Target, a pyrin domain-containing protein from Durocryptodira: MSRKTPTDVLLQGLEDLAEQDFKKFIHKLPEFVFDDKPSIPWSKLEKADRIDAARLLKEHYGQESAVAVAIKIFSTLNLNNSAVKLEQEKETGKKIQSDSDS

Starting nanobody, numbered sequentially along the chain: QVQLVESGGGLVQPGGSLRLSCAASGFTFSVYSMGWFRQDPGKEREFVAALSWIDGTTAYADSVKGRFTISRDNAKNTLYLQMNNPKPEDTAVYYCARVIYVGGYFDVGNAAYWGQGTQVTVSS

A model of the two together, with the target as the first chain:
């Protein structure tokens, strides 16, 4: 496996969060408005772990937008290093190429 | 497939104005930072301007500051470069590309998905 999917990128970003920051992230999701889409309801998030959260974001927003939503929430929470790292991996994870790029 | 198509180039007189467009397709335009670059024949491509999707932060090459303005319309999947008061040294082929915004700076050395460009010629 030489490439990451948007879902892999998102999950890695969430797994890198300290538990307290992940809790802040989860609590921000029901309040978050993106592209005029309704937010994910708290009832789906209440017991979500990082794997559940990545899946819910992907299902609700779609693969590319789920990563974008995470970046925006990280920025809102002043988790700037996490936001920057995810922005960098978003570019790499979108390419469907081997590591031997020509 | 990611595509970027530049248009709006042409001949312009010094002191006039011109607006370049970059039509994007094959990706979710609104969640990517974008930039404009230009290239004279026989020279390396040089940075002109960039715009962050995250917070709207812009950056400009010193040679165009105060004269050029980068903007975008996410509803039309289009990036713009407004060129006011162009000078003969602005003559070049202009390209748009995706860029990365990192730690308060644009990583323009890893710009990607180049189109064919649009020629701008400023009469001397």
């Amino acid at each position: 496996m030489s490439r990451k999917t948007p879902t892999d990128v998102l999950l890695q970003g969430l797994e890198d969060l300290a538990e307290q920051d992940f809790k802040k992230f989860i609590h921000k999701l029901p309040e978050f408005v993106f592209d005029d889409k309704p937010s994910i309801p708290w009832s789906k998030l209440e017991k979500a772990d990082r794997i559940d959260a990545a899946r819910l974001l992907k299902e609700h927003y779609g693969q590319e937008s789920a990563v974008a939503v995470a970046i925006k929430i990280f920025s809102t929470l002043n988790l700037n290093n996490s936001a920057v790292k995810l922005e960098q991996e978003k570019e790499t994870g979108k390419k469907i190429q081997s590591d031997s790029d020509s | 497939q990611v595509q970027l198509v530049e248009s709006g180039g042409g001949l312009v007189q010094p002191g006039g104005s011109l607006r370049l467009s970059c039509a994007a397709s094959g990706f979710t335009f609104s969640v990517y930072s974008m930039g404009w670059f230009r290239q004279d024949p026989g020279k390396e491509r040089e940075f002109v301007a960039a715009l962050s999707w995250i917070d709207g932060t812009t950056a400009y090459a010193d040679s165009v500051k105060g004269r050029f303005t980068i903007s975008r319309d996410n509803a039309k999947n289009t990036l713009y470069l407004q060129m006011n008061n162009p000078k003969p040294e602005d003559t070049a082929v202009y390209y748009c590309a995706r860029v990365i915004y990192v730690g308060g700076y644009f990583d323009v050395g890893n710009a990607a998905y180049w189109g064919q460009g649009t020629q701008v010629t400023v009469s001397s």

All structures and mutational effects described here are computed rather than measured.

Round 1 tests R98→K + Y101→R in CDR3 of the nanobody. R98 forms a salt bridge with target E91, while Y101 only grazes target E87. The pair is predicted to be deleterious, and the starting design remains the current lead. The variant has no reliable modelled pose. Lysine keeps the charge but may not reproduce the geometry of arginine, although the effects of the two mutations cannot be separated.

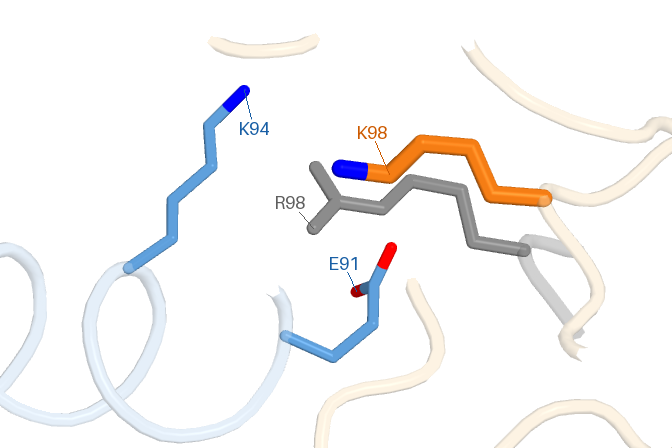
R98→K is shown with the old side chain in gray, the new one in orange, and target E91 and K94 in blue. In every panel, a dashed line is a polar contact in that particular model; the discussion ignores those that don't recur across predictions.

Round 2 makes W53→L in CDR2, where the tryptophan lies against target A68, I71 and K72 and hydrogen-bonds to E87. The variant is a poorer predicted binder. Its placement is uncertain, but leucine would cover less of this helical surface and has no side-chain hydrogen-bond donor.

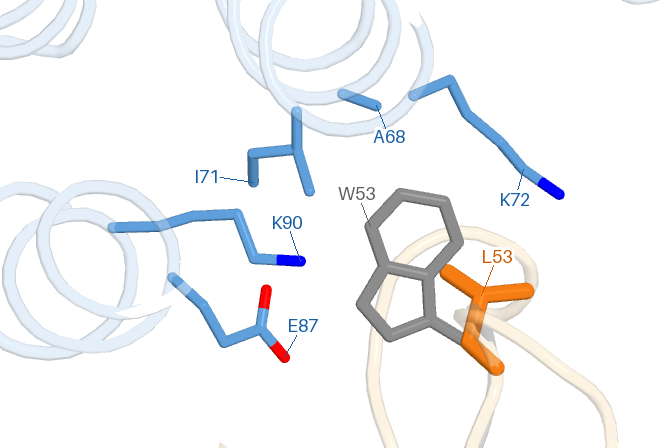
W53→L is laid onto the earlier pose, beside target A68, I71, K72 and E87.

Round 3 combines S33→V + W53→F. S33, in CDR1, makes only marginal contact with target E87, the hydrogen-bond partner of W53. Together the mutations are predicted to destabilize the complex, and no dependable pose emerges. Phenylalanine is aromatic but lacks the indole NH, which may matter, though the valine could also be responsible.

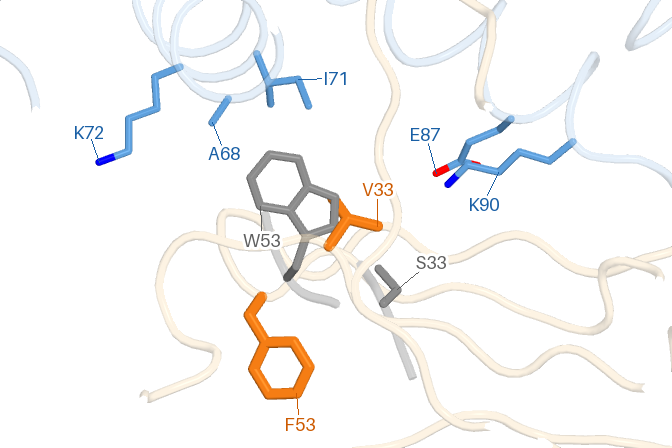
S33→V + W53→F is shown with target A68, I71, K72, E87 and K90.

Round 4 introduces G103→L at a CDR3 glycine that just brushes target V84. The mutation is predicted to be beneficial and enters the current lead. L103 rests against target N80 and V84, probably burying nonpolar surface that glycine leaves exposed.

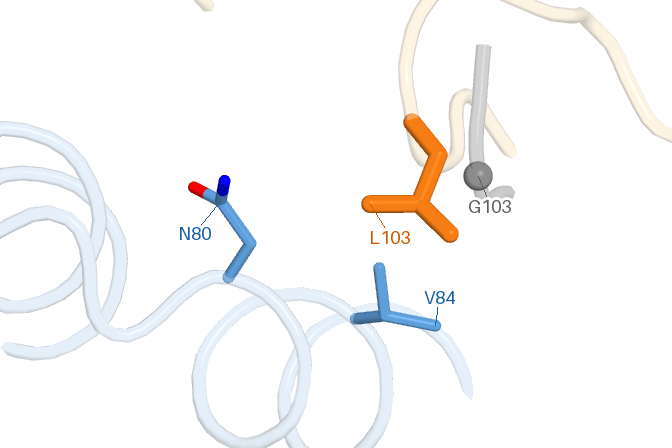
G103→L is shown beside target N80 and V84.

In round 5, R98→M replaces the nanobody's salt-bridge partner for target E91. The result is a poorer predicted binder than the current lead. It cannot be placed with confidence, but the outcome suggests that a long, uncharged side chain is no substitute for the ion pair.

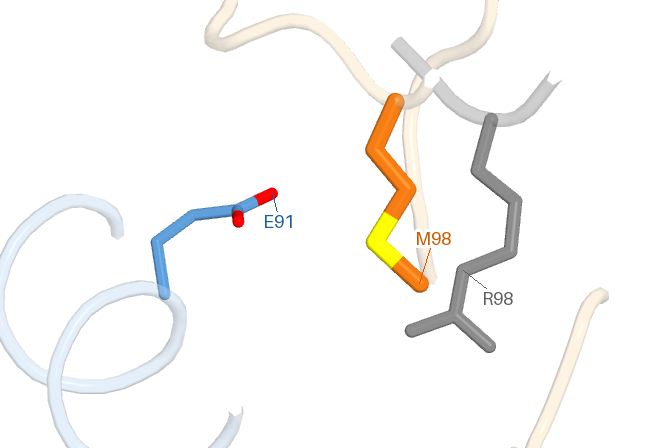
R98→M is shown with target E91.

Round 6 tests V31→E in CDR1. The valine contacts target F34 and A68, and its backbone hydrogen-bonds to target K90. The mutation is predicted to be strongly deleterious. The binding mode is unresolved, but a carboxylate plausibly suits this nonpolar patch badly and may also be repelled by target E64.

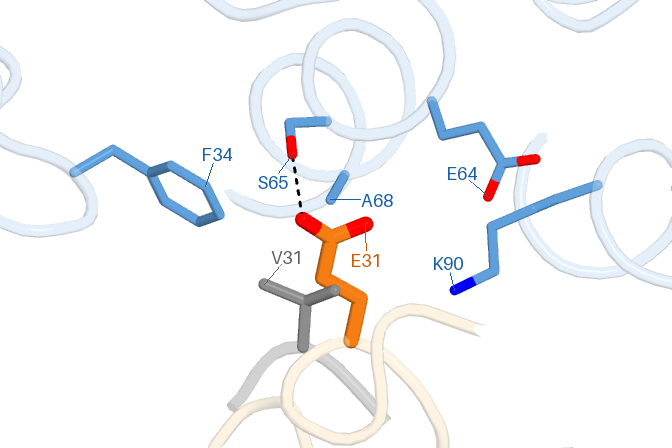
V31→E is shown among target F34, E64, S65, A68 and K90.

Round 7 makes A112→Y at a CDR3 position with no persistent target contact. This is predicted to destabilize the complex. Y112 nevertheless hydrogen-bonds to target E91 and lies against E91 and K95, while nanobody Y113 gains a hydrogen bond to the backbone of target K94. These added contacts do not explain the loss.

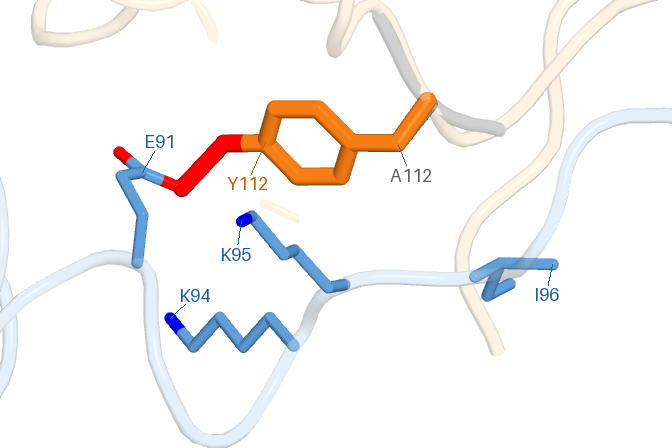
A112→Y is shown near target E91, K94 and K95, with the old binder laid onto the new pose.

Round 8 examines R98→H, exchanging the arginine that pairs with target E91 for an imidazole side chain. The variant is a much poorer predicted binder and has no well-defined pose. Histidine is shorter and mostly uncharged at neutral pH, so it probably cannot sustain the salt bridge.

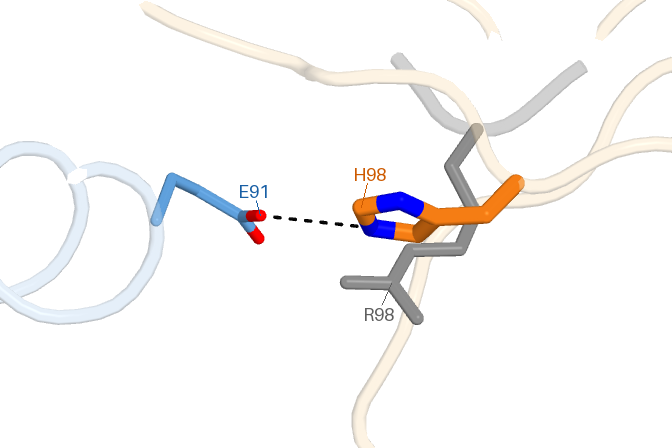
R98→H is shown beside target E91.

In round 9, I100→R alters a CDR3 residue that sits against target E91. The mutation is predicted to destabilize the complex markedly, and its contacts cannot be assigned reliably. Despite the acidic residues nearby, the site may need compact, branched packing more than another positive charge.

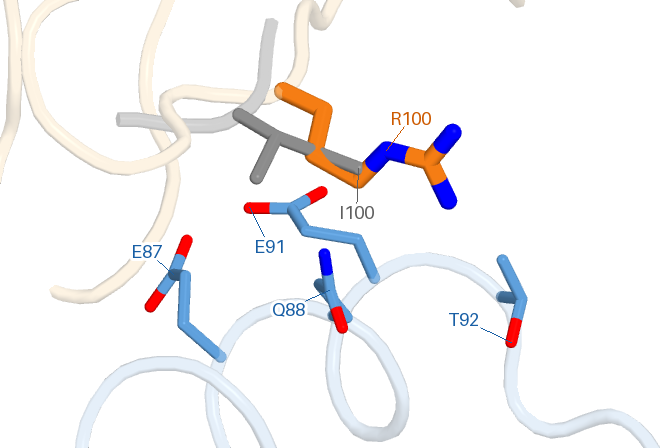
I100→R is shown with target E87, Q88, E91 and T92.

Round 10 tests W53→R at the CDR2 tryptophan that spans target A68, I71, K72 and E87. The predicted effect is strongly deleterious, with no trustworthy pose. Arginine could in principle pair with target E87, but it likely replaces the broad nonpolar face of the indole poorly and brings a like charge near target K72.

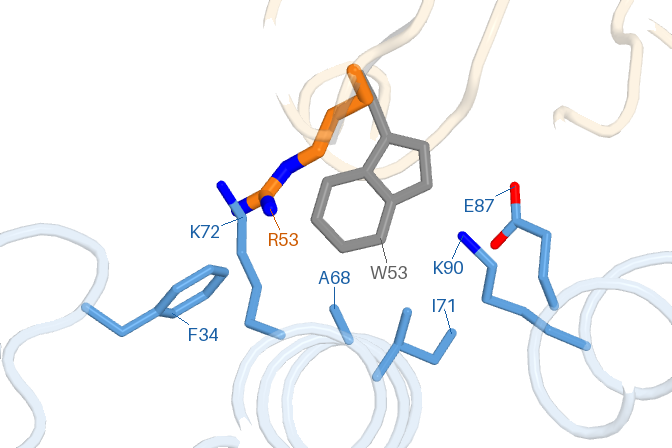
W53→R is laid onto the earlier pose, near target A68, I71, K72 and E87.

Round 11 makes R98→S, placing a small polar residue where the nanobody forms its salt bridge to target E91. The mutation is predicted to be deleterious. S98 scarcely reaches E91, and the contacts gained by nanobody Y32 with target K94 and by nanobody Y113 with target K95 apparently do not compensate.

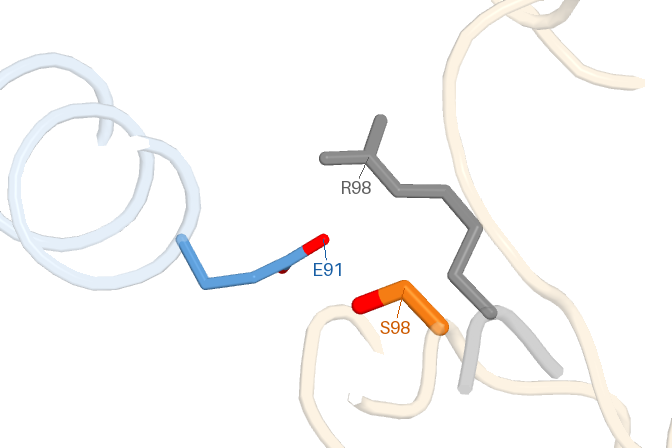
R98→S is shown near target E91.

In round 12, R98→G removes the side chain that pairs with target E91 altogether. This yields a much poorer predicted binder, whose orientation on the target is uncertain. The missing salt bridge is again a likely cause, and added flexibility at the base of CDR3 may explain why glycine fares worse than serine.

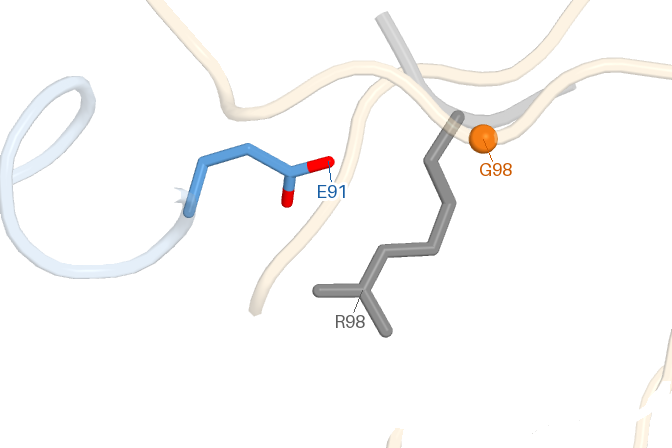
R98→G is laid onto the earlier pose, beside target E91.

Round 13 combines N110→Y + A112→F in CDR3, where neither original residue contacts the target consistently. The pair is predicted to stabilize the complex greatly, and both mutations join L103 in the current lead. F112 lies against target E91, whereas Y110 makes no lasting contact. The pose shifts so that nanobody I54 meets target K72, V102 meets target E87, and L103 trades target V84 for S75. The gain may come from this wider rearrangement, and neither mutation can be credited alone. The contrast with round 7 could reflect the absent hydroxyl at position 112, the presence of Y110, or both.

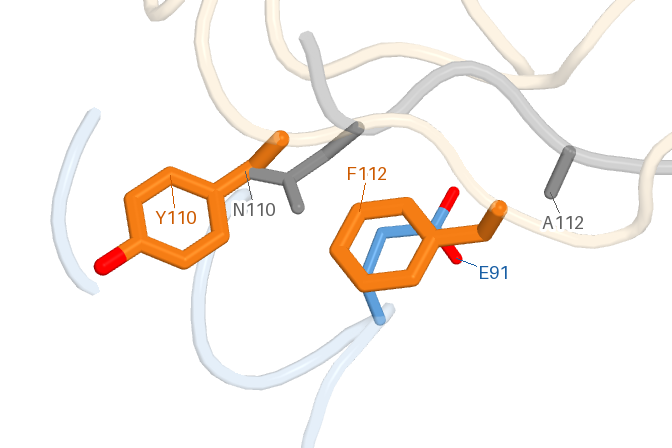
N110→Y + A112→F is shown with target E91.

Round 14 applies F112→R to the nanobody ring that now rests on target E91. The mutation is predicted to be strongly deleterious. R112 only skims target E91 and T92, and the pose moves again: nanobody I54 loses its packing against target I71 and K72, and L103 returns from target S75 to V84. In this background, the phenyl ring appears to support an orientation that also benefits CDR2.

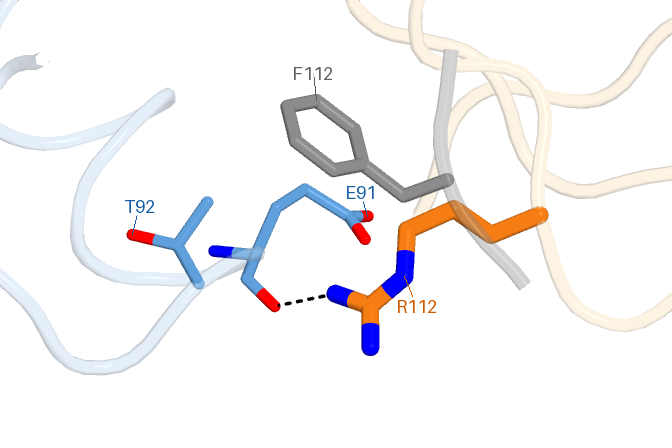
F112→R is shown beside target E91 and T92.

Round 15 tests Y105→Q in CDR3. In the current lead, the tyrosine contacts target V84 and hydrogen-bonds to target Q88. The variant is a far poorer predicted binder. Q105 holds no consistent contact, and nanobody I54 loses its packing against target K72. Glutamine can form hydrogen bonds but probably lacks the reach and flat surface needed here.

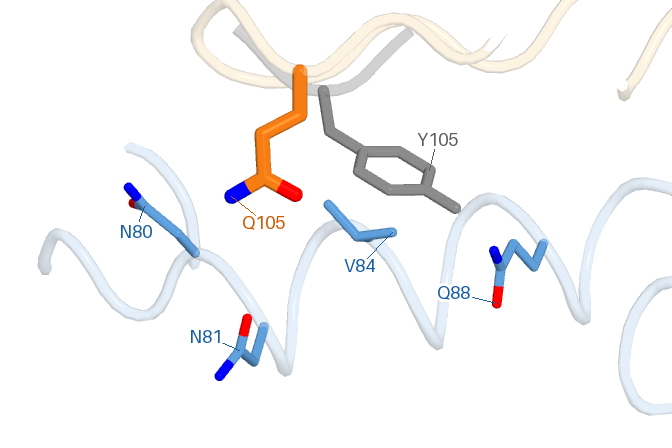
Y105→Q is shown with target N80, N81, V84 and Q88.

Round 16 makes I54→F in CDR2, where the isoleucine touches target I71 and K72 and forms a backbone hydrogen bond to K72. The variant is a better predicted binder and becomes the current lead. F54 keeps these interactions and adds target S75, while the pose shifts and nanobody V31 gains contact with target E64. The larger ring likely extends the packing by a turn along the target helix.

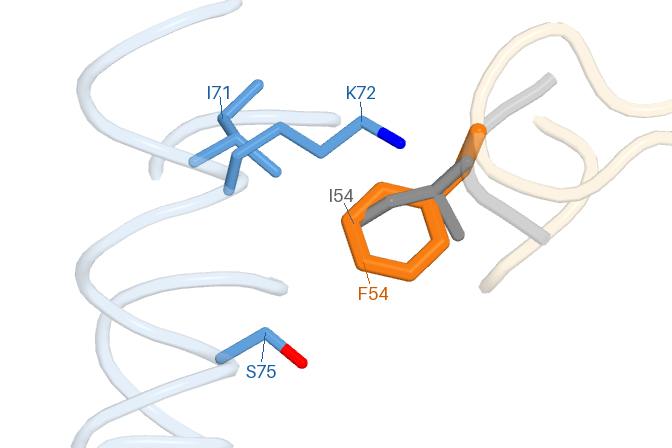
I54→F is shown beside target I71, K72 and S75.

In round 17, V102→G changes a CDR3 residue lying against target V84 and E87. The mutation is predicted to destabilize the complex severely and is not retained. G102 has no persistent target contact, so lost packing, perhaps with a looser loop, is the likely cause.

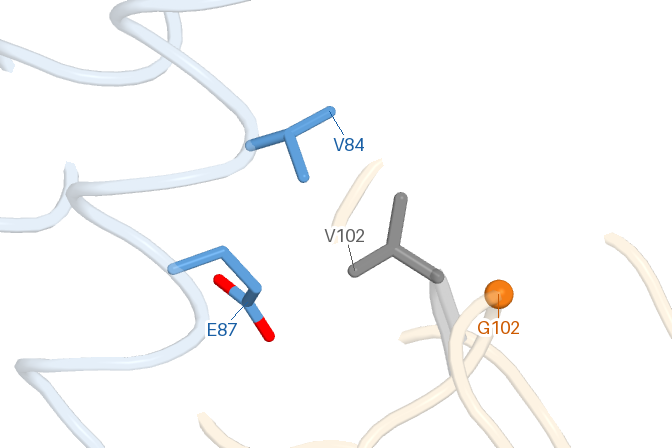
V102→G is shown with target V84 and E87.

The best design overall carries I54→F + G103→L + N110→Y + A112→F and is a far better predicted binder than the starting nanobody, with a confidently modelled interface.

Final sequence: QVQLVESGGGLVQPGGSLRLSCAASGFTFSVYSMGWFRQDPGKEREFVAALSWFDGTTAYADSVKGRFTISRDNAKNTLYLQMNNPKPEDTAVYYCARVIYVLGYFDVGYAFYWGQGTQVTVSS

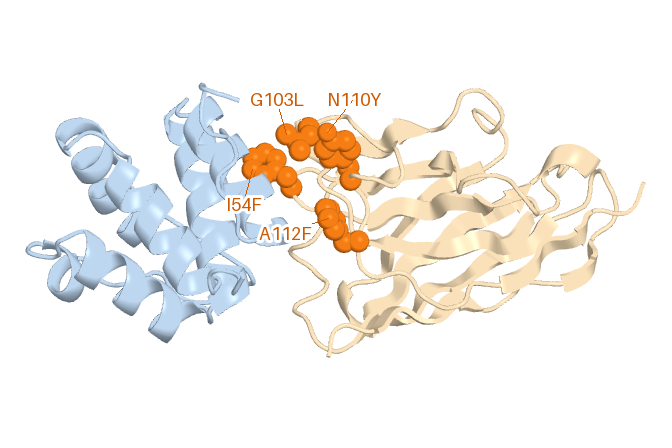
The whole final complex is shown with the target in pale blue, the nanobody in pale orange, and side chains that differ from the start as orange spheres.

The predictions favor a binder that covers this target's helices with nonpolar and aromatic side chains while keeping a few specific polar anchors. In CDR1, T28 and Y32 hydrogen-bond to target E64, although neither is varied here, and the nonpolar V31 sits against target E64 and A68. In CDR2, large aromatics are preferred along target A68, I71, K72 and S75: tryptophan at position 53, which also hydrogen-bonds to target E87, and phenylalanine at 54.

In CDR3, the predictions favor arginine at 98 for the salt bridge with target E91, the aliphatic I100, V102 and L103 across target V84, E87, Q88 and E91, and F112 against target E91 and T92, accompanied by nanobody Y110. Tyrosine is also preferred to glutamine at 105, although it is not among the main contacts of the final model. The changes to avoid are replacing R98 or W53, placing charge at the packing positions 31, 53, 100 and 112, and reducing V102 to glycine. Extra contacts alone do not ensure stronger predicted binding, as A112→Y shows.